Side-chain preferences of a helical binder against a DUF2508 family protein

A lone tyrosine stands out among the acidic and aliphatic side chains of the largely helical site studied here. The target is a DUF2508 family protein from Lachnospiraceae, possibly a single domain of it, and the binder is a 90-residue minibinder. All structures and changes in binding come from a computer model that evaluates predicted interfaces, and none is measured.

Target sequence: MLTADDFLEETMAARVSQILEGDDRQAQELYGKQEAFIQGMEPDRKVQFEELIEDMIMWGARQCHLVYKAAFLDGLRLGHKAF

Starting binder sequence: KESKIVIRLAIIELKKYFKHFVFKKDDVSETSVTLVLRLLRRVIKRLKENTDDPDVKKELDEFEKYIVKELAEKVGGNKKLQEIIEKFVK

Structure prediction before any mutation:
Amino acid sequence: MLTADDFLEETMAARVSQILEGDDRQAQELYGKQEAFIQGMEPDRKVQFEELIEDMIMWGARQCHLVYKAAFLDGLRLGHKAF
Amino acid sequence: KESKIVIRLAIIELKKYFKHFVFKKDDVSETSVTLVLRLLRRVIKRLKENTDDPDVKKELDEFEKYIVKELAEKVGGNKKLQEIIEKFVK
């Protein structure tokens, strides 16, 4: 059963996904650097690097959530003042 | 625990990584295939451990199966890479 909060979360996730799926040259450059780094690493260092990538992914997801939520609420506040 | 939206955003970011590391490339390397498989398992395990929602757990399992299937199709007839995928999935 969908609550209003569930609907808002689904809408937010879909919108953030749409925004982030655009082409990003700097992301491709970052991925290339990461790939080059991994090629030369010893196995135990590869595991540590993969853990760092995992942490960066989680950190990015949390930051996107925080920024989108803040911007959404700021937009509501500005819209309220305009009317 | 991780919220449902953070979990879904992490999946989106994983898709972007995998697309740039493997699925957009003409040739795939053992390093790239291994990275995708290890990162996939690591993140899925972490996310499943940080949610109590069975629908989210099911979504994570389906995503993992989807990526493994897509990877197997991408590597095609390369027996060495197929063996790596098969060992990892077990």
């Amino acid at each position: 059963m969908l609550t209003a909060d569930d609907f808002l979360e689904e809408t937010m996730a879909a919108r953030v996904s749409q925004i982030l799926e655009g082409d990003d040259r700097q992301a491709q450059e970052l991925y290339g650097k990461q790939e080059a780094f991994i090629q030369g690493m010893e196995p135990d260092r590869k595991v540590q690097f993969e853990e760092l990538i995992e942490d960066m992914i989680m950190w990015g997801a949390r930051q996107c959530h925080l920024v989108y939520k803040a911007a959404f609420l700021d937009g509501l506040r500005l819209g309220h003042k305009a009317f | 625990k991780e919220s449902k939206i953070v979990i879904r955003l992490a999946i989106i970011e994983l898709k972007k990584y995998f697309k740039h590391f493997v699925f957009k490339k003409d040739d795939v390397s053992e390093t790239s295939v291994t990275l995708v498989l290890r990162l996939l398992r690591r993140v899925i395990k972490r996310l499943k451990e940080n949610t109590d929602d069975p629908d989210v757990k099911k979504e994570l399992d389906e995503f993992e199966k989807y990526i493994v299937k897509e990877l197997a199709e991408k590597v095609g007839g390369n027996k060495k890479l197929q063996e790596i995928i098969e060992k990892f999935v077990k």

The binder's first helix runs past target V16, L20, Y31 and I57, while its second presents arginines to target E50, E51, E54 and D55. Each mutant is compared with the parent sequence, meaning the best design up to that point.

1. R to K at position 38 is disfavored by the calculation. In the parent sequence, this second-helix arginine lies against target E50 and forms a salt bridge with it. The mutant has no reliable predicted placement. Since lysine keeps the positive charge, the reach or broad hydrogen-bonding group of arginine may matter here.

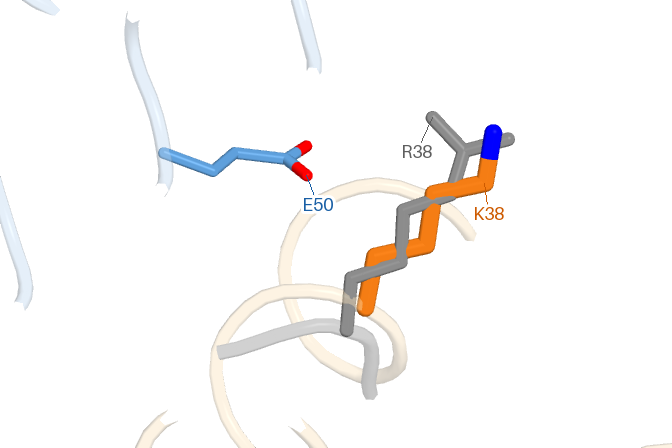
R to K at position 38 near target E50, overlaid on the earlier pose, with the old side chain gray, the new one orange and target residues blue. These views use one predicted model apiece and draw its polar contacts as dashes; only those that persist from model to model count as bonds in the text.

2. F to Y at position 21, together with R to Y at position 42, ranks far worse. Binder F21, in the first helix, rests on target Y31 and E35, and binder R42, in the second, pairs with target E51 and E54. The model cannot dock the mutant with confidence. Lost charge pairing is a plausible cause, but the two substitutions are not separated.

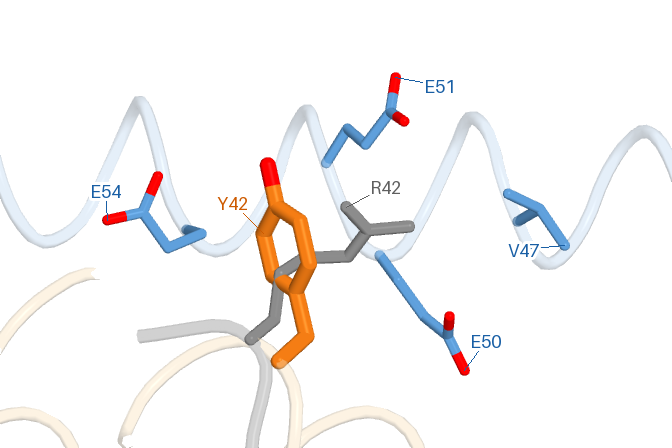
R to Y at position 42, with target V47, E50, E51 and E54.

3. F to Y at position 21, this time with R to Q at position 42, ranks worse. The binding geometry is again uncertain. Glutamine can donate hydrogen bonds but, like tyrosine, offers no positive charge to target E51 and E54. The milder penalty suggests that it is the less disruptive replacement.

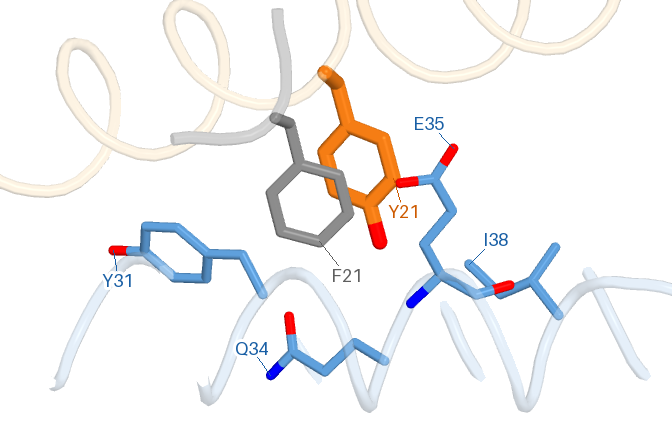
F to Y at position 21, with target Y31, Q34, E35 and I38.

4. L to Y at position 47 leaves the ranking about level. Either side chain reaches from the second helix to target M58, so the ring appears to add little, and some packing on target M12, I53 and I57 disappears elsewhere. The parent sequence keeps leucine.

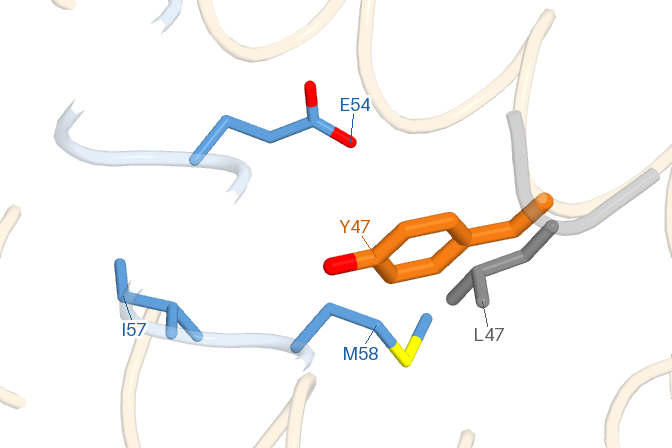
L to Y at position 47, with target E54, I57 and M58.

5. The mutant with V to P at position 43 ranks worse. Binder V43 touches target E54, whereas the mutant yields no trustworthy complex. Proline lacks a backbone amide hydrogen and may distort the second helix between binder R42 and R46.

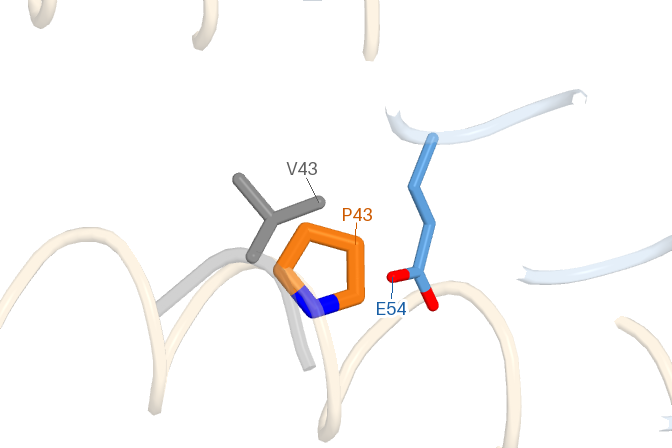
V to P at position 43, with target E54.

6. Y to H at position 17 is favored by the calculation. Binder Y17, in the first helix, contacts target Y31, I53 and I57 and hydrogen-bonds to target Q34. The smaller histidine keeps that bond and the packing on Y31 and I57 but no longer reaches I53. The contacts do not explain the gain. H17 enters the parent sequence.

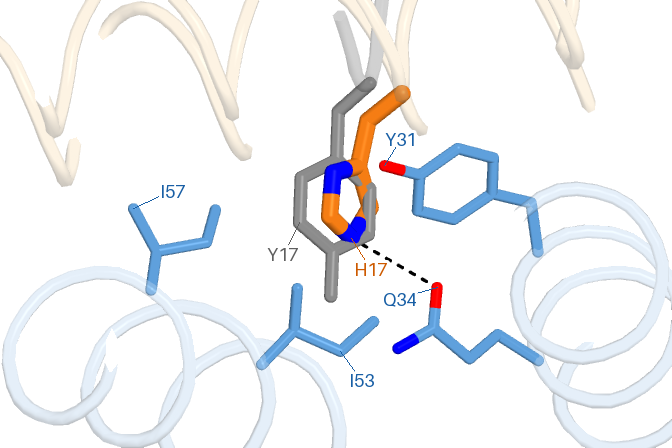
Y to H at position 17, with target Y31, Q34, I53 and I57.

7. L to K at position 9 is strongly disfavored. This first-helix leucine sits among target V16, A61, C64 and H65, and with lysine no convincing arrangement emerges. The likely cost is burying a charge in a mostly nonpolar patch with no acidic partner.

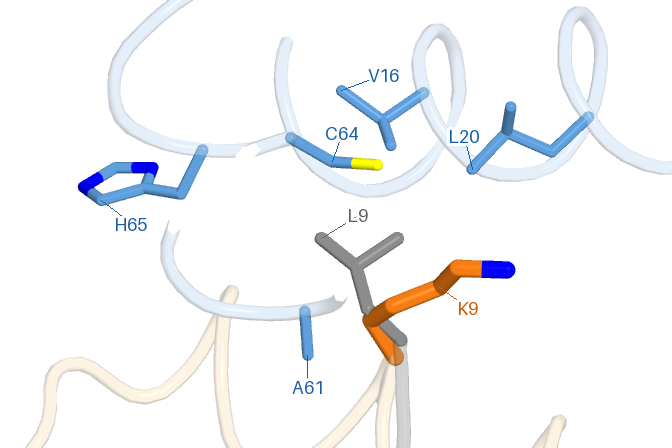
L to K at position 9, with target V16, L20, A61, C64 and H65.

8. K to N at position 4 makes no appreciable difference to the ranking. The lysine, at the start of the first helix, forms a salt bridge with target E10, while asparagine only grazes target E9. This peripheral pair seems dispensable, perhaps because water competes for it. K4 stays.

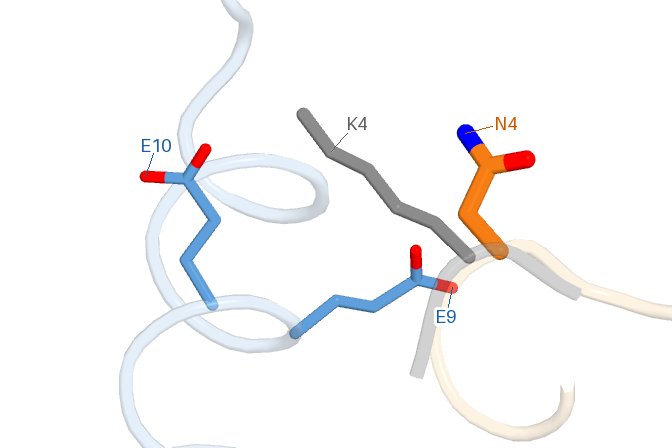
K to N at position 4, with target E9 and E10.

9. Combining H to R at position 20 with K to R at position 25 gives a mutant that ranks worse. Binder H20 lies on target Y31 and G32 and hydrogen-bonds to the G32 backbone. R20 instead contacts target A27, pairs with target D24 and bonds to the target L20 backbone. In the binder's loop, R25 preserves the salt bridge to target E35. Leaving Y31 may cost more than the new polar contacts return, although neither substitution is isolated.

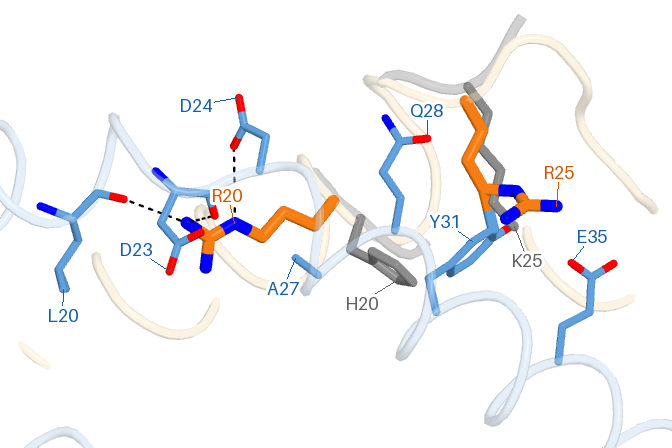
H to R at position 20 and K to R at position 25, with the old binder laid onto the new pose and target L20, D24, A27, Y31 and E35 among the residues drawn.

10. R to W at position 46 ranks far worse. Binder R46 lies along target E54 and M58 and forms salt bridges with target E54 and D55, despite the like charge of target R62 nearby. The mutant cannot be placed reliably. A bulky neutral ring probably suits these carboxylates poorly, even with that repulsion removed.

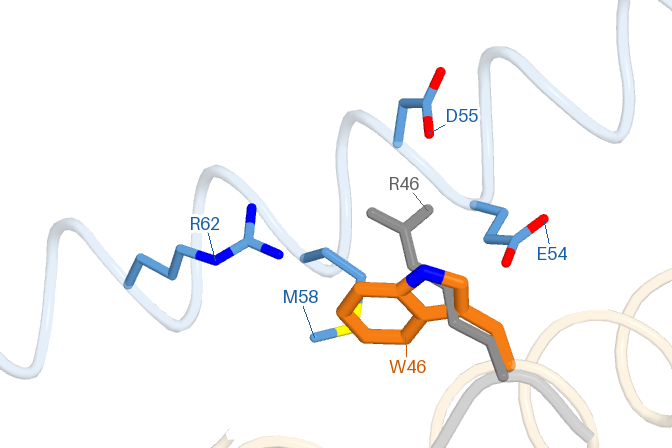
R to W at position 46, overlaid on the earlier pose, with target E54, D55, M58 and R62.

11. The calculation strongly disfavors R to G at position 38 combined with R to W at position 42. Binder R38 rests on target E50 and binder R42 pairs with target E51 and E54, but the mutant has no dependable pose. It removes positive charge opposite an acidic surface, and glycine may also loosen the helix. The share of each substitution is unknown.

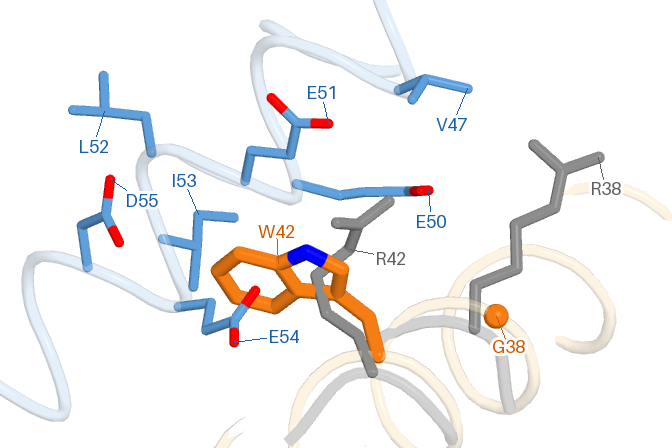
R to G at position 38 and R to W at position 42, overlaid on the earlier pose, with target residues including E50, E51, E54 and D55.

12. L to Y at position 9, with K to I at position 24, ranks worse. Tyrosine keeps target A61 and C64 but trades target V16 and H65 for L20 and G60. At the end of the first helix, isoleucine settles against target Q28, which the lysine scarcely reaches. The ring may be too large for the leucine's niche, but I24 could also contribute.

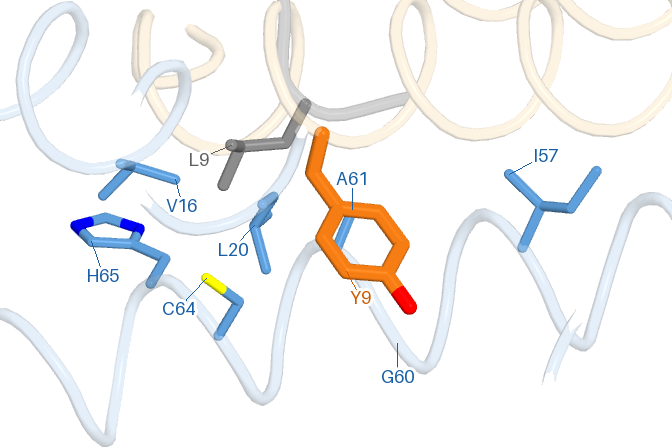
L to Y at position 9, with target V16, L20, I57, G60, A61, C64 and H65.

13. K to R at position 25, with L to F at position 35, ranks better. The loop residue keeps its salt bridge to target E35. In the second helix, binder L35 contacts target I38 and E50, and phenylalanine extends this to target F49 and I53. Fuller coverage of that hydrophobic patch is a reasonable explanation, though F35 is not tested alone. Both substitutions join the parent sequence.

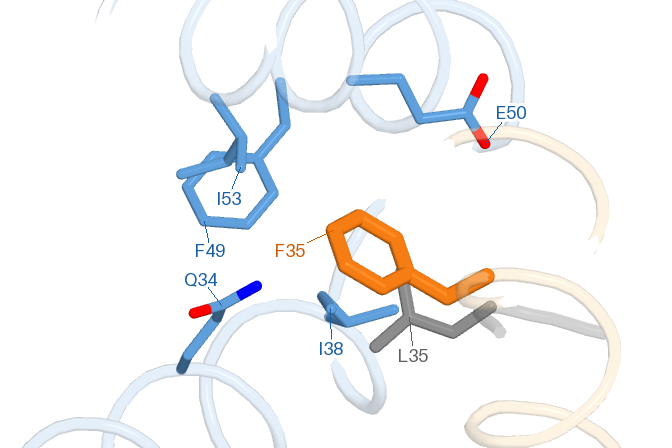
L to F at position 35, with target Q34, I38, F49, E50 and I53.

14. With L to F at position 39, the mutant ranks far worse. Binder L39, one turn beyond F35, meets target I53 and E54. Phenylalanine retains these and adds target E50, but other binder residues lose contact with target A27, M58 and G60. The ring may act as a wedge, so a wider local footprint need not mean a better fit.

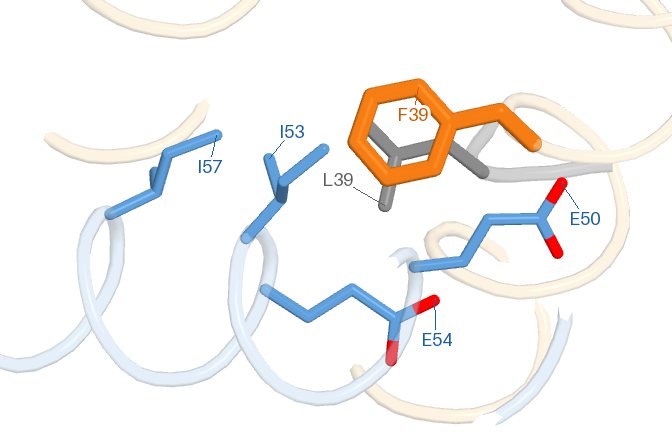
L to F at position 39, with target E50, I53, E54 and I57.

15. H to T at position 20 is disfavored. In the current parent sequence, binder H20 contacts target D24, A27 and Y31 and hydrogen-bonds to D24. Threonine touches target A27, Q28 and Y31 but loses D24. Taken with the earlier R20 mutant, this suggests that histidine suits the position by combining packing on Y31 with a hydrogen bond.

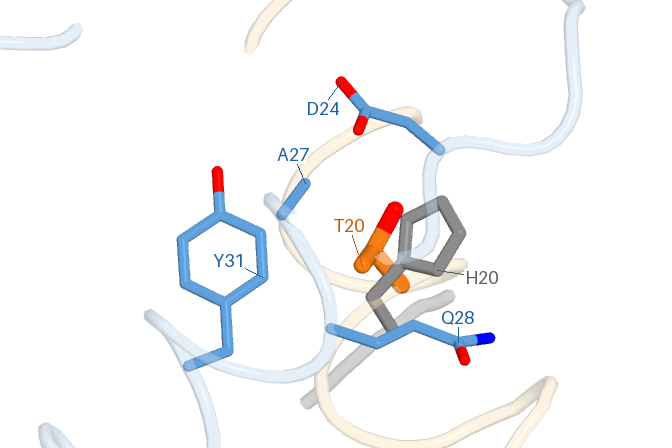
H to T at position 20, with target D24, A27, Q28 and Y31.

16. F to Y at position 21, now alone, ranks about the same. Both rings lie against target Y31, Q34 and E35, although tyrosine gives up target I38, and F21 is retained. This tolerance points to the loss of binder R42 as the main liability in mutants 2 and 3, with the caveat that their parent sequence differs.

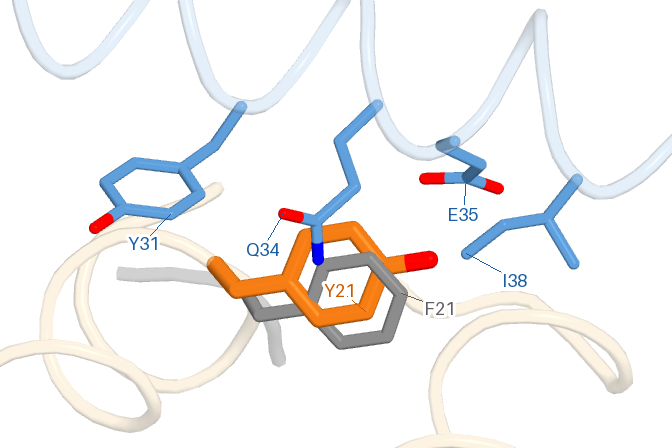
F to Y at position 21, with target Y31, Q34, E35 and I38.

17. The calculation favors H to Y at position 17. Histidine here contacts target Y31 and hydrogen-bonds to target Q34. Tyrosine does both and also reaches target I53, M56 and I57, while binder K16 gains a salt bridge to target D24. Y17 returns to the parent sequence, reversing mutant 6. The preference may depend on context, since the binder now carries R25 and F35, and H17 no longer touches I57.

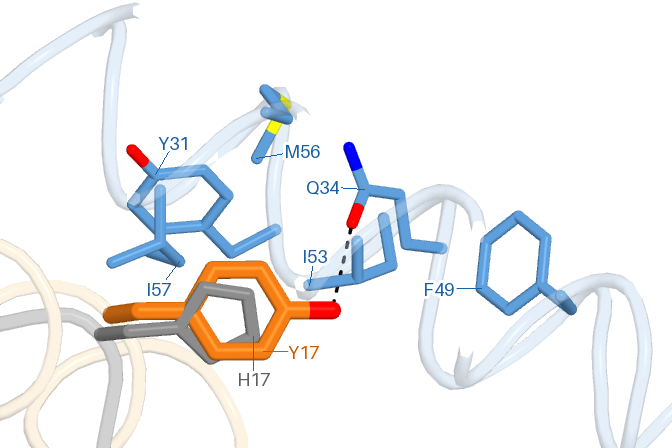
H to Y at position 17, with target Y31, Q34, F49, I53, M56 and I57.

18. F to I at position 21 ranks far worse. Binder F21 spans target Q34, E35 and I38, whereas isoleucine touches only target Y31, and binder R25 stops packing against E35. A short side chain branched close to the backbone apparently cannot cover the surface that either aromatic ring does.

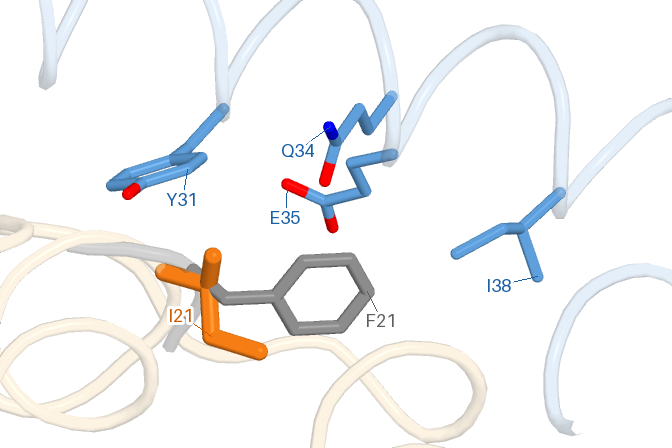
F to I at position 21, with target Y31, Q34, E35 and I38.

19. F to L at position 21, paired with T to A at position 31, is disfavored by the calculation. Leucine keeps the contacts with target Q34, E35 and I38. Near the start of the second helix, binder T31 touches target I38 and Q39, and alanine keeps only Q39. Both side chains shrink, which may thin the packing around I38, but their effects cannot be separated.

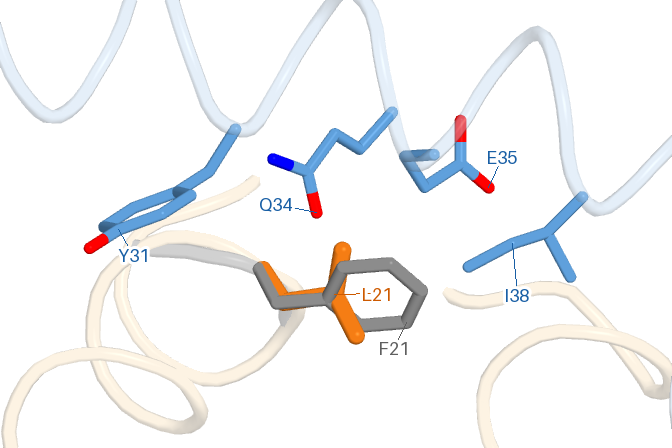
F to L at position 21, with target Y31, Q34, E35 and I38.

The best design overall is mutant 17, which has a confidently predicted interface and ranks far better than the starting binder. Because position 17 returns to tyrosine, its only net substitutions are K to R at position 25 and L to F at position 35.

Final binder sequence: KESKIVIRLAIIELKKYFKHFVFKRDDVSETSVTFVLRLLRRVIKRLKENTDDPDVKKELDEFEKYIVKELAEKVGGNKKLQEIIEKFVK

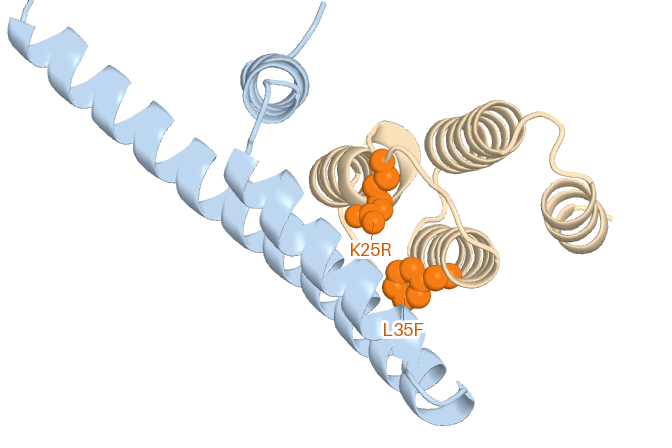
The final complex, with the target pale blue, the binder pale orange and side chains that differ from the start shown as orange spheres.

Against this target, the predictions favor an aromatic center. Binder Y17 lies on target Y31, I53, M56 and I57 and bonds to Q34, although histidine is preferred in the starting background. Position 21 calls for phenylalanine or tyrosine over target Q34 and E35, and position 20 for histidine beside target Y31. Binder F35 covers target I38, F49 and I53, and is favored in combination with R25, which pairs with target E35. Leucine is the preferred side chain at position 9, against target V16, A61 and C64, and at position 39, against target I53 and E54.

The predictions also favor arginines at binder positions 38, 42 and 46, facing the acidic stretch of target E50, E51, E54 and D55, while positions 4 and 47 tolerate the substitutions tried. They weigh against neutral replacements for those arginines, even lysine at 38, a buried charge at 9, a ring at 39, a small branched side chain at 21 and proline at 43 within the second helix.